# Reading a Strand Edge and an Acidic Helix: Substitutions in a Minibinder for Acylphosphatase

## The problem

The target is an acylphosphatase from Solobacterium, a member of a family of small enzymes that hydrolyze acyl phosphates. The site poses two chemical problems side by side. One is a β-strand whose backbone can pair with a binder's strand, and whose side chains mix aromatic, polar and charged groups. The other is a helix with acidic residues near a small nonpolar patch. A binder of 71 residues has to satisfy both at once.

No binder described here has been made or tested; the structures and the binding effects are all computed predictions.

Target sequence: MYHVYHLHSLYGLPSRKSILYNHYKEDVMVRYHIFVEGRVQGVGFRYFVQMHAQSYGLTGSVKNLDNGLVEIYVQGESDTIDLFLATIIKGDGRFIKVNDYSCKSVPIIPDERRFTCQYY

Starting binder sequence: MLEIPLSGGRKIRFKDGYVIRGPAPPNLTLEEAERILEVVRSSDHPAIQEDRERLARDWSAKVARLKRRAQ

In silico complex, binder last:
């Protein structure tokens, strides 16, 4: 695209622009609602999740639930979220141990800019 | 709960509209993703049926991404 350099101004450039010969990638941004089960409360897991989500540029939130699960919302590019999940499911090799997790797609939240660690 | 076996003893499970992936996320092949999509489109199991449209959309997108990488 880039290349339409001197010319352009065109333009028209990327996906929101007039340059529409690229594939329509409307499925790039996704949001998941996730529950994590394991040794995941009282072991620094929420901070571990937040730190990795931020390093991947993902937005969302993490909090402990009263039933012992950890609830995560994570939003971003689908392949990046897969890398993030692989990282947190592996745990820290010491205290954090993930036994299982579940995931469900939910509508995205426009303009979400942070990944927060919720106290409740 | 509906379970679908994958290679290497892995499996993917569906319950109440959630996909349960176990202790390690599956690295799905295109063939595995296509097989899961077929189950999502055809199964009468309650874990699928009540959320079929959303699950089919999600798995169709996954298949499409895997096809693009194979090229």
């Amino acid at each position: 695209m880039y290349h339409v350099y001197h010319l352009h101004s065109l333009y028209g450039l990327p996906s929101r622009k007039s340059i529409l010969y690229n594939h329509y990638k409307e499925d790039v941004m996704v949001r998941y609602h996730i529950f994590v089960e394991g040794r995941v409360q009282g072991v620094g897991f929420r901070y571990f999740v937040q730190m990795h989500a931020q390093s991947y540029g993902l937005t969302g939130s993490v909090k402990n639930l009263d039933n012992g699960l950890v609830e995560i919302y994570v939003q971003g590019e689908s392949d990046t979220i897969d890398l993030f999940l692989a990282t947190i499911i592996k745990g820290d090799g010491r205290f954090i141990k993930v036994n299982d997790y579940s995931c469900k797609s939910v509508p995205i939240i426009p303009d979400e800019r942070r990944f927060t660690c919720q106290y409740y | 709960m509906l379970e679908i076996p994958l290679s290497g003893g892995r499996k993917i499970r569906f319950k109440d509209g959630y996909v349960i992936r176990g202790p390690a996320p599956p690295n799905l092949t295109l063939e595995e993703a296509e097989r899961i999509l077929e189950v999502v489109r055809s199964s009468d199991h309650p874990a699928i049926q009540e959320d079929r449209e959303r699950l089919a959309r999600d798995w169709s997108a996954k298949v499409a991404r895997l096809k693009r990488r194979a090229q």

On the target, the strand residues that matter most run from V98 to S105, with Y32, H33 and F35 nearby. The helix contributes S78, D79, D82, L85, A86 and I89. The binder approaches with strand 3 (Y18 to R21), the loop that follows it (from G22), and helix 2, which carries R54, D58, K62, R65 and R69. Each trial below changes the template, the best design so far, and a substitution is kept only if it scores above that template.

## Trial 1: I20P

What happens when I20, in the binder's strand 3, becomes proline?

Result: I20P scores far below the template and is dropped. In the template, I20 lies against the target's S102. With P20 the model no longer gives a trustworthy placement, so no new contact can be read. Proline is nonpolar too, so the likelier problem is its rigid ring, which fits poorly in a β-strand.

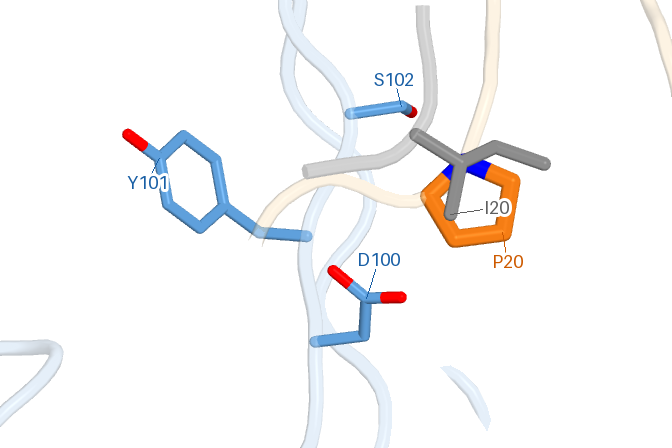
Close-up of I20P, with the old side chain in gray, the new one in orange and the target's D100, Y101 and S102 in blue. Only one of the repeated predictions is pictured each time, with dashes for its possible hydrogen bonds; the text counts only contacts that most of the models share.

## Trial 2: D58V

D58 sits on the binder's helix 2. Does valine serve as well there?

Result: D58V is predicted to destabilize the complex by a wide margin, and the template stands. D58 hydrogen-bonds to the target's S105. Valine's side chain is nonpolar and cannot make that bond, which probably accounts for at least part of the loss. The variant's own pose is too uncertain to interpret.

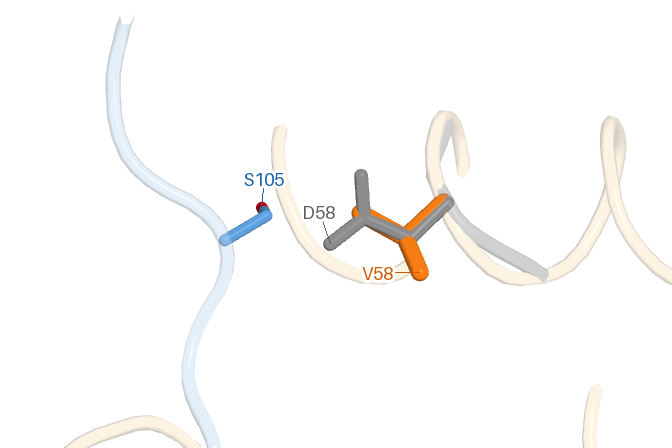
Close-up of D58V, the variant laid onto the earlier design's pose, with the target's S105.

## Trial 3: G22Y

G22 opens the loop after strand 3. Can it carry a large aromatic side chain?

Result: G22Y is expected to be a weaker binder, so glycine stays. The backbone of G22 hydrogen-bonds to the target's D100, and no reliable pose shows what Y22 does instead. A plausible reading is that the bulky side chain is hard to fit where there was none.

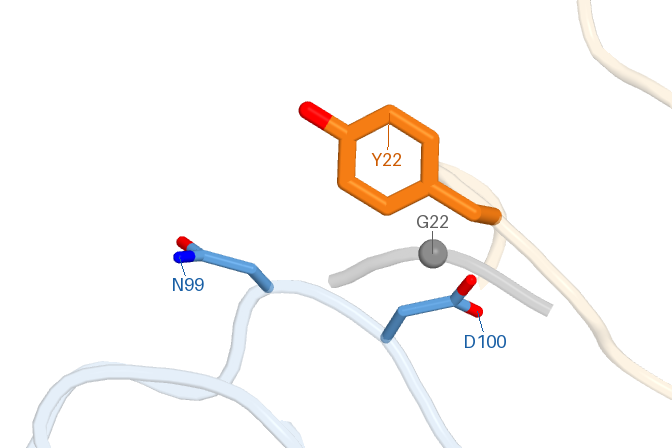
Close-up of G22Y, with the target's N99 and D100.

## Trial 4: Y18E

Y18 is in strand 3. How does the design fare with glutamate in its place?

Result: Y18E is expected to hurt, and the template is unchanged. Y18 hydrogen-bonds to the target's H33 and covers F35, S102, C103 and K104. Glutamate could in principle attract K104, but it has no aromatic face to offer F35, which may be why it falls short. Its modelled position is not dependable.

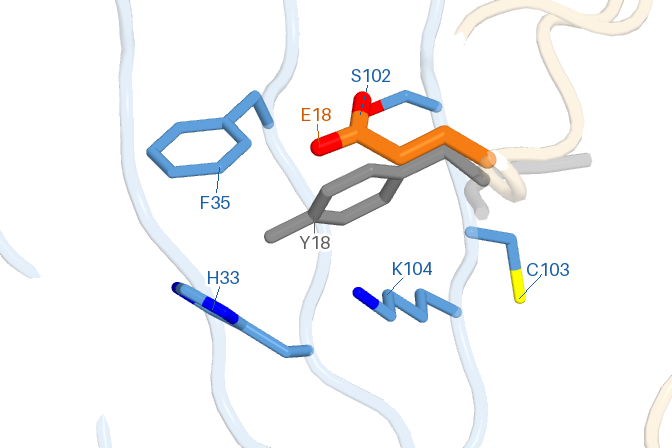
Close-up of Y18E, with the target's H33, F35, S102, C103 and K104.

## Trial 5: Y18Q and R21W

Two strand 3 residues change together: Y18 to glutamine and R21 to tryptophan. Is the pair an improvement?

Result: the pair scores below the template, and neither substitution is carried forward. Y18 makes the contacts described in the previous trial. R21 pairs backbone to backbone with the target's Y101 and also rests its side chain there. Neither Q18 nor W21 can be placed with confidence. Losing the aromatic ring at position 18 may contribute, but the two effects cannot be separated.

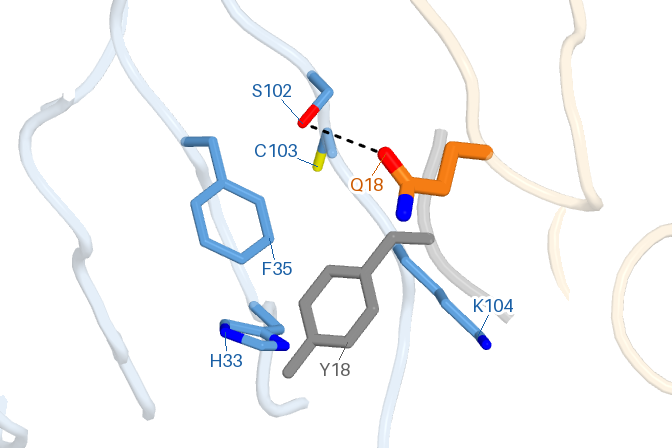
Close-up of Y18Q, with the target's H33, F35, S102, C103 and K104.

## Trial 6: P23F and R54D

Here a loop residue and a helix 2 residue change at once: P23 to phenylalanine and R54 to aspartate. What is the combined effect?

Result: the double substitution is expected to reduce affinity and is set aside. P23 touches the target's N99, while R54 lies along K104 even though both are positively charged. Aspartate would replace that like charge with an opposite one, yet the pair still loses. With no dependable pose and two changes at once, the contacts do not say which is to blame.

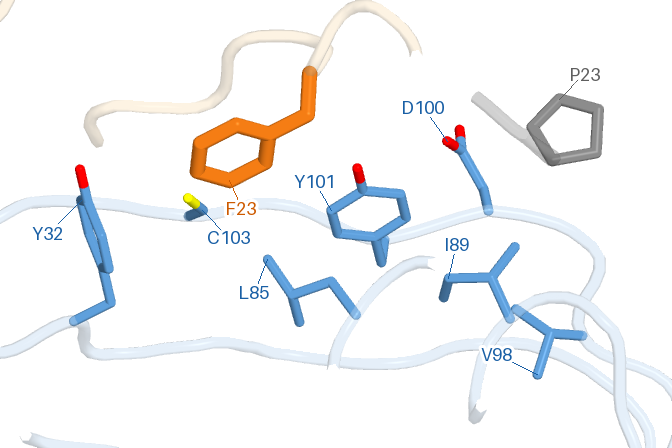
Close-up of P23F, the variant laid onto the earlier design's pose, with the target's Y32, L85, I89, V98, D100, Y101 and C103.

## Trial 7: R54G

What if R54, on helix 2, loses its side chain altogether?

Result: R54G scores below the template, which keeps its arginine. R54 carries the same charge as the target's K104, but its long side chain also lies against that lysine. Glycine has nothing to cover K104 with, a likely cost. The model does not settle on a clear arrangement for the variant.

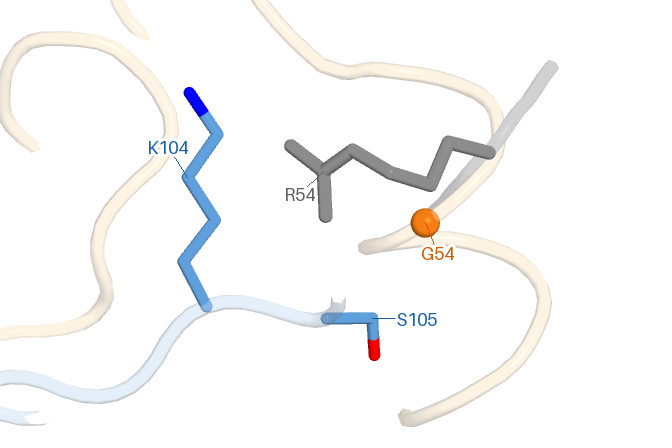
Close-up of R54G, with the target's K104 and S105.

## Trial 8: R21G

R21 is in strand 3, beside the loop. Is its side chain worth keeping?

Result: R21G is predicted to stabilize the complex by a large margin and becomes the new template. G21 keeps the backbone pairing with the target's Y101 and adds a second backbone hydrogen bond to it. The binder also shifts: D16's backbone now bonds to K104, and P23 reaches Y32 and L85. In exchange, G22's bond to D100, K62's salt bridge with D82 and R65's hydrogen bond to S78 disappear. The small glycine may let the strand sit better, though this mixed exchange does not fully explain so large a gain.

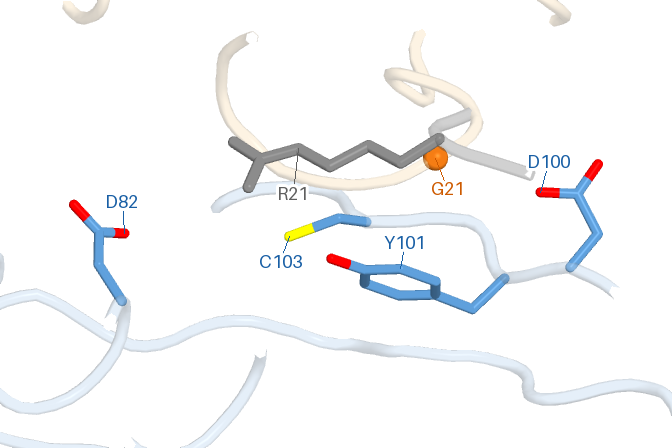
Close-up of R21G, with the target's D82, D100, Y101 and C103.

## Trial 9: G22S

With G21 in place, can the neighboring G22 take on a small polar side chain?

Result: G22S is expected to be a weaker binder, and G22 remains. The residue has only slight contact with the target's Y101 and C103, and S22 keeps only the touch on Y101. The losses are next door: the backbone hydrogen bonds from D16 to K104 and from G21 to Y101 both go. As with tyrosine earlier, even a modest side chain here seems to disturb the fit.

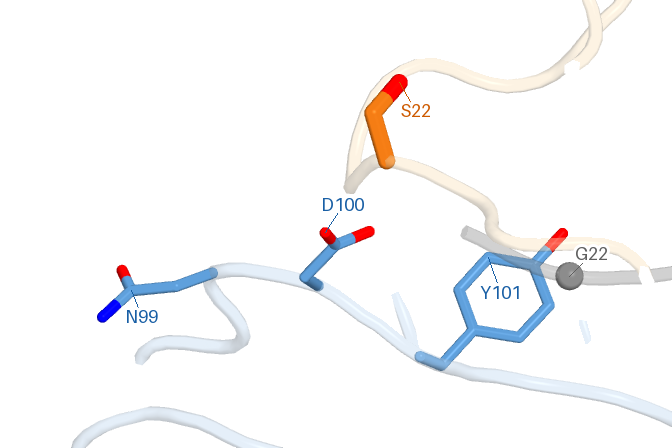
Close-up of G22S, the old binder laid onto the new pose, with the target's N99, D100 and Y101.

## Trial 10: Y18W and A24D

Y18 in strand 3 becomes tryptophan while A24 in the loop becomes aspartate. Do these changes help together?

Result: the pair scores above the template, and both substitutions are carried forward. W18 gives up the hydrogen bond to the target's H33 but lies against H33, F35, S102, C103 and K104. A24 had no lasting contact, and D24 makes only light ones with I89 and Y101. The pose moves, restoring K62's salt bridge with D82 while dropping the backbone bonds from D16 and G21. Tryptophan's broad aromatic surface probably suits this patch, but no trial separates it from A24D.

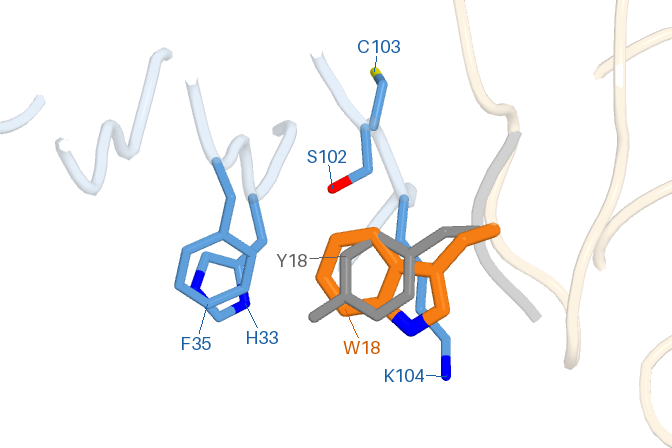
Close-up of Y18W, with the target's H33, F35, S102, C103 and K104.

## Trial 11: R65H

R65 is on helix 2, facing the target's acidic helix. Will histidine do the same job?

Result: R65H is expected to hurt badly, so arginine stays. R65 hydrogen-bonds to the target's S78 and forms a salt bridge with D79. H65 still hydrogen-bonds to D79 but loses S78 and the salt bridge. Histidine is shorter and mostly uncharged at neutral pH, which probably makes it a poorer partner for an acidic surface.

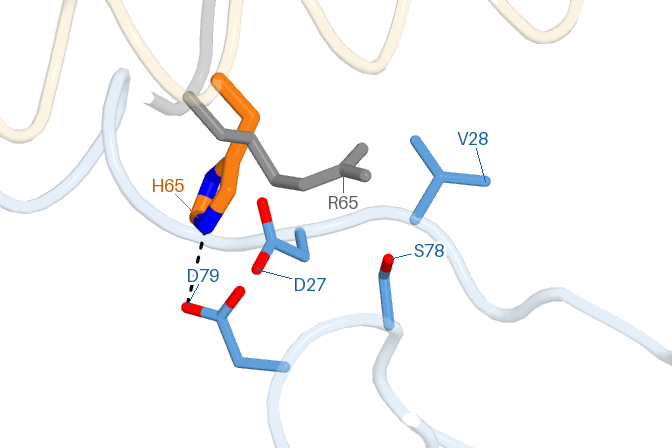
Close-up of R65H, with the target's D27, V28, S78 and D79.

## Trial 12: D51L

D51 lies in the loop before helix 2. Does a nonpolar side chain work there?

Result: D51L falls far below the template and is rejected. D51 makes only light contact with the target's K104, and L51 has no pose that can be trusted. Leucine removes a negative charge near a lysine, which could matter, but so slight a contact does not by itself explain so large a drop.

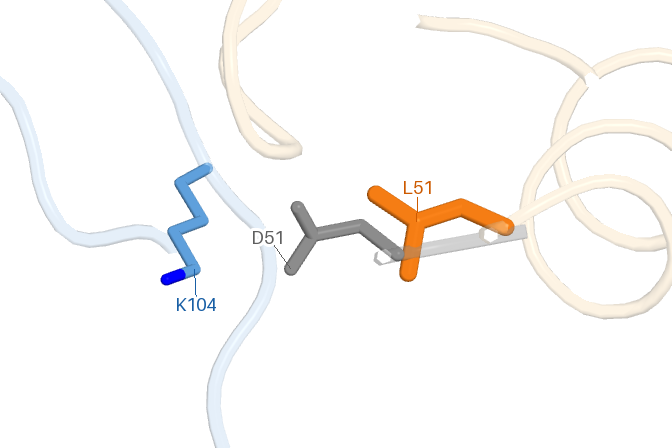
Close-up of D51L, with the target's K104.

## Trial 13: P26V

P26 sits in the loop, close to the target's helix. What does valine do in its place?

Result: P26V is expected to enhance affinity and joins the template. P26 only grazes the target's I89 and Y101, whereas V26 settles against D82, L83 and A86. Nearby, G21's backbone gains a hydrogen bond to D100, and P25 now meets D82. Valine's nonpolar side chain likely suits the nonpolar L83 and A86.

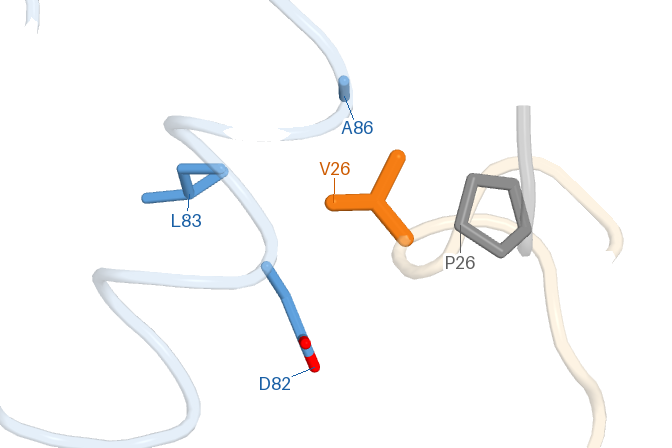
Close-up of P26V, the old binder laid onto the new pose, with the target's D82, L83 and A86.

## Trial 14: I20E

I20 in strand 3 is tried again, this time as glutamate. Is a charge tolerated?

Result: I20E is predicted to destabilize the complex, and isoleucine is kept. E20 still rests on the target's S102, as I20 does, but it brings a negative charge close to the equally negative D100. That repulsion is a reasonable suspect. The pose also shifts, costing G21's backbone bond to D100, P25's contact with D82 and V26's with L83.

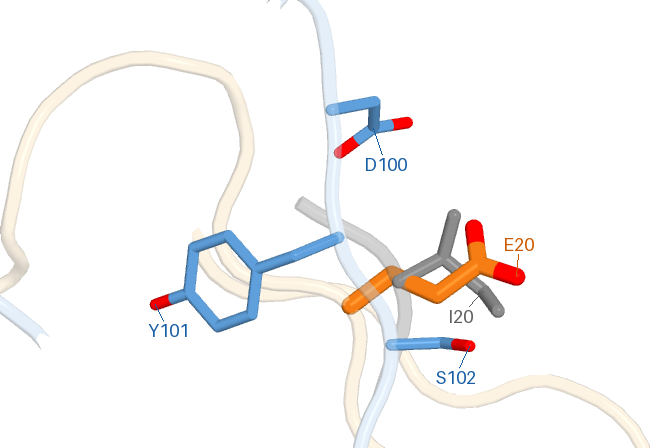
Close-up of I20E, with the target's D100, Y101 and S102.

## Trial 15: R54N

R54 on helix 2 becomes asparagine. Is a shorter, uncharged polar side chain enough?

Result: R54N scores far below the template, and R54 stays. The arginine lies along the target's K104, while N54 only brushes S105. D58 loses its hydrogen bond to S105. D16's backbone bond to K104 and a salt bridge from D51 to K104 both appear, yet they do not rescue the score. As with glycine, the shorter side chain probably leaves K104 less well covered.

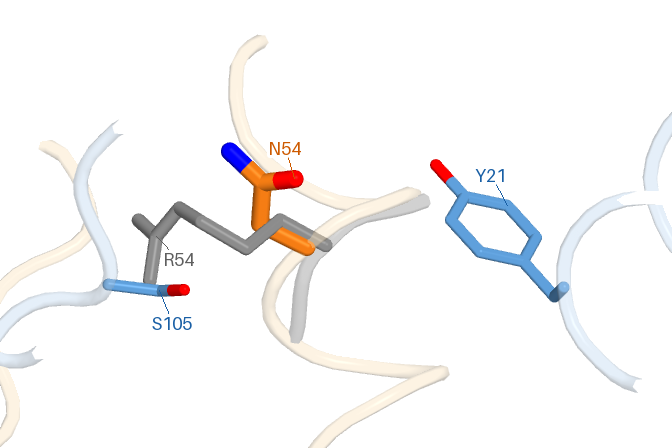
Close-up of R54N, the old binder laid onto the new pose, with the target's Y21 and S105.

## Trial 16: D58S

D58 on helix 2 becomes serine, which is smaller but still polar. Does that preserve its role?

Result: D58S is expected to be a much weaker binder and is not kept. S58 has only faint contact with the target's Y32 and S105, and D58's hydrogen bond to S105 is gone. R54 picks up a bond to S105, but the design still fares far worse. Serine is probably too short to stand in for aspartate.

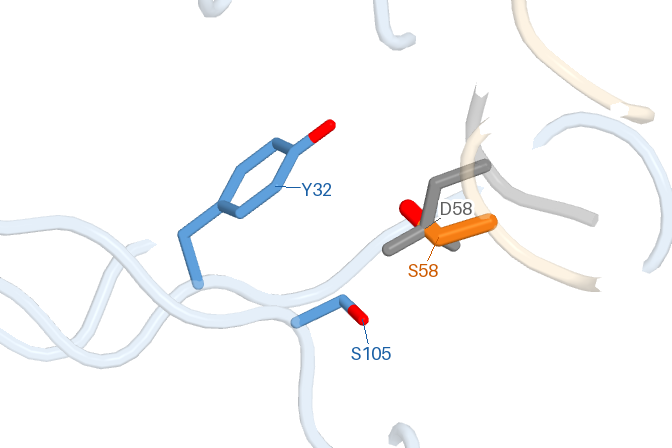
Close-up of D58S, with the target's Y32 and S105.

## Trial 17: P25T

P25, in the loop next to V26, becomes threonine. Is the proline needed?

Result: P25T scores above the template and is carried forward. T25 itself does little, trading P25's contact with the target's D82 for a light touch on Y101. Its neighbors change more: P23 reaches I89 and V98, and V26 reaches L85. G21's backbone bond to D100, V26's contact with L83 and R65's salt bridge with D79 are lost. The benefit may come through the added nonpolar contacts, but the contacts alone do not settle it.

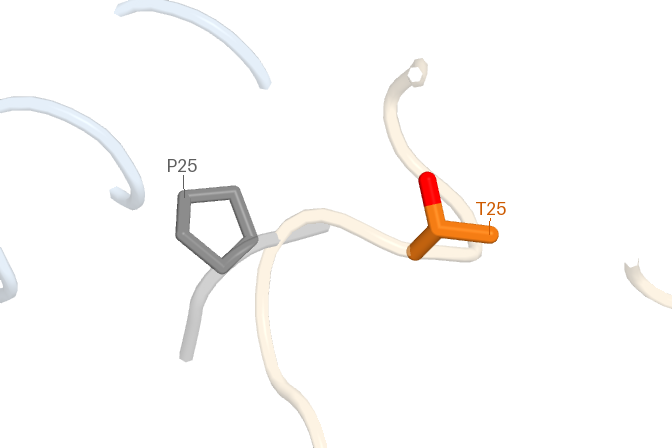
Close-up of P25T, the old binder laid onto the new pose, with no target residue close enough to be drawn.

## Trial 18: D51R

D51, in the loop before helix 2, now becomes arginine. What does reversing its charge do?

Result: D51R is expected to reduce affinity sharply, and D51 remains. The aspartate's light contact is with the target's K104, so arginine would set positive against positive. Leucine, which merely removes the negative charge, also fails by a wide margin, so the acid itself seems to matter. R51 has no dependable modelled position.

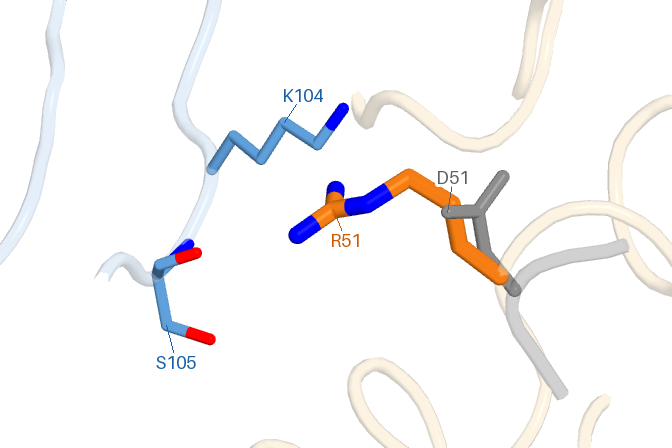
Close-up of D51R, the variant laid onto the earlier design's pose, with the target's K104 and S105.

## Trial 19: V26K

V26 sits in the loop over the target's nonpolar patch. Can lysine replace it?

Result: V26K is predicted to destabilize the complex severely, and valine stays. V26 lies against the target's L85, A86, I89 and Y101; K26 keeps only a slight touch on I89. Backbone hydrogen bonds from G21 and G22 to D100 and Y101 appear, but R65 loses its salt bridge with D82 and P23 its contact with V98. A charged lysine is probably a poor match for this nonpolar surface.

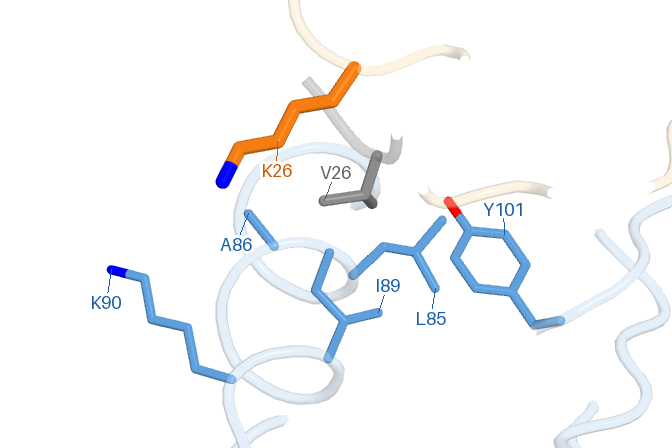
Close-up of V26K, with the target's L85, A86, I89, K90 and Y101.

## The final design

The best design is the template that came out of P25T. It combines Y18W, R21G, A24D, P25T and P26V, and it scores far above the starting binder.

Final binder sequence: MLEIPLSGGRKIRFKDGWVIGGPDTVNLTLEEAERILEVVRSSDHPAIQEDRERLARDWSAKVARLKRRAQ

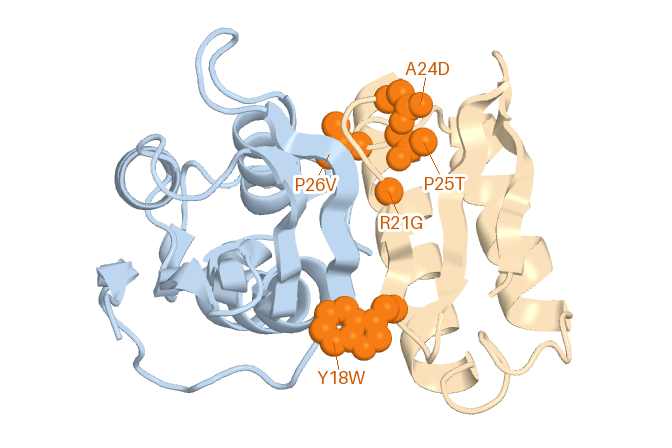
The whole final complex, with the target in pale blue, the binder in pale orange and the side chains that differ from the start as orange spheres.

## What this target wants from a binder

Along the target's strand, the predictions favor a broad aromatic at position 18, lying over H33, F35 and C103. Glutamate fails there, and glutamine fails alongside another change; tryptophan's success is shared with A24D. Position 20 favors isoleucine over proline or glutamate. Position 21 favors glycine, whose backbone still pairs with Y101, and position 22 also favors glycine over either side chain tried.

Against the target's helix, position 26 calls for a compact nonpolar side chain facing L85, A86 and I89, and lysine is best avoided. Position 25 does not need its proline.

On helix 2, the predictions favor keeping D58 for S105, R65 for the acidic S78 to D82 stretch, and R54 along K104, despite the like charges. D51 is best left acidic, though its contact is too slight to show why. In the final model, R13 pairs with D100, and K62, R68 and R69 pair with D79 or D82. Those basic residues fit the acidic surface, but none was varied, so their importance is inferred from contacts alone.

The broader lesson is to match charge to charge and nonpolar to nonpolar, to keep side chains small where the strand turns into the loop, and not to judge a substitution by its number of hydrogen bonds alone.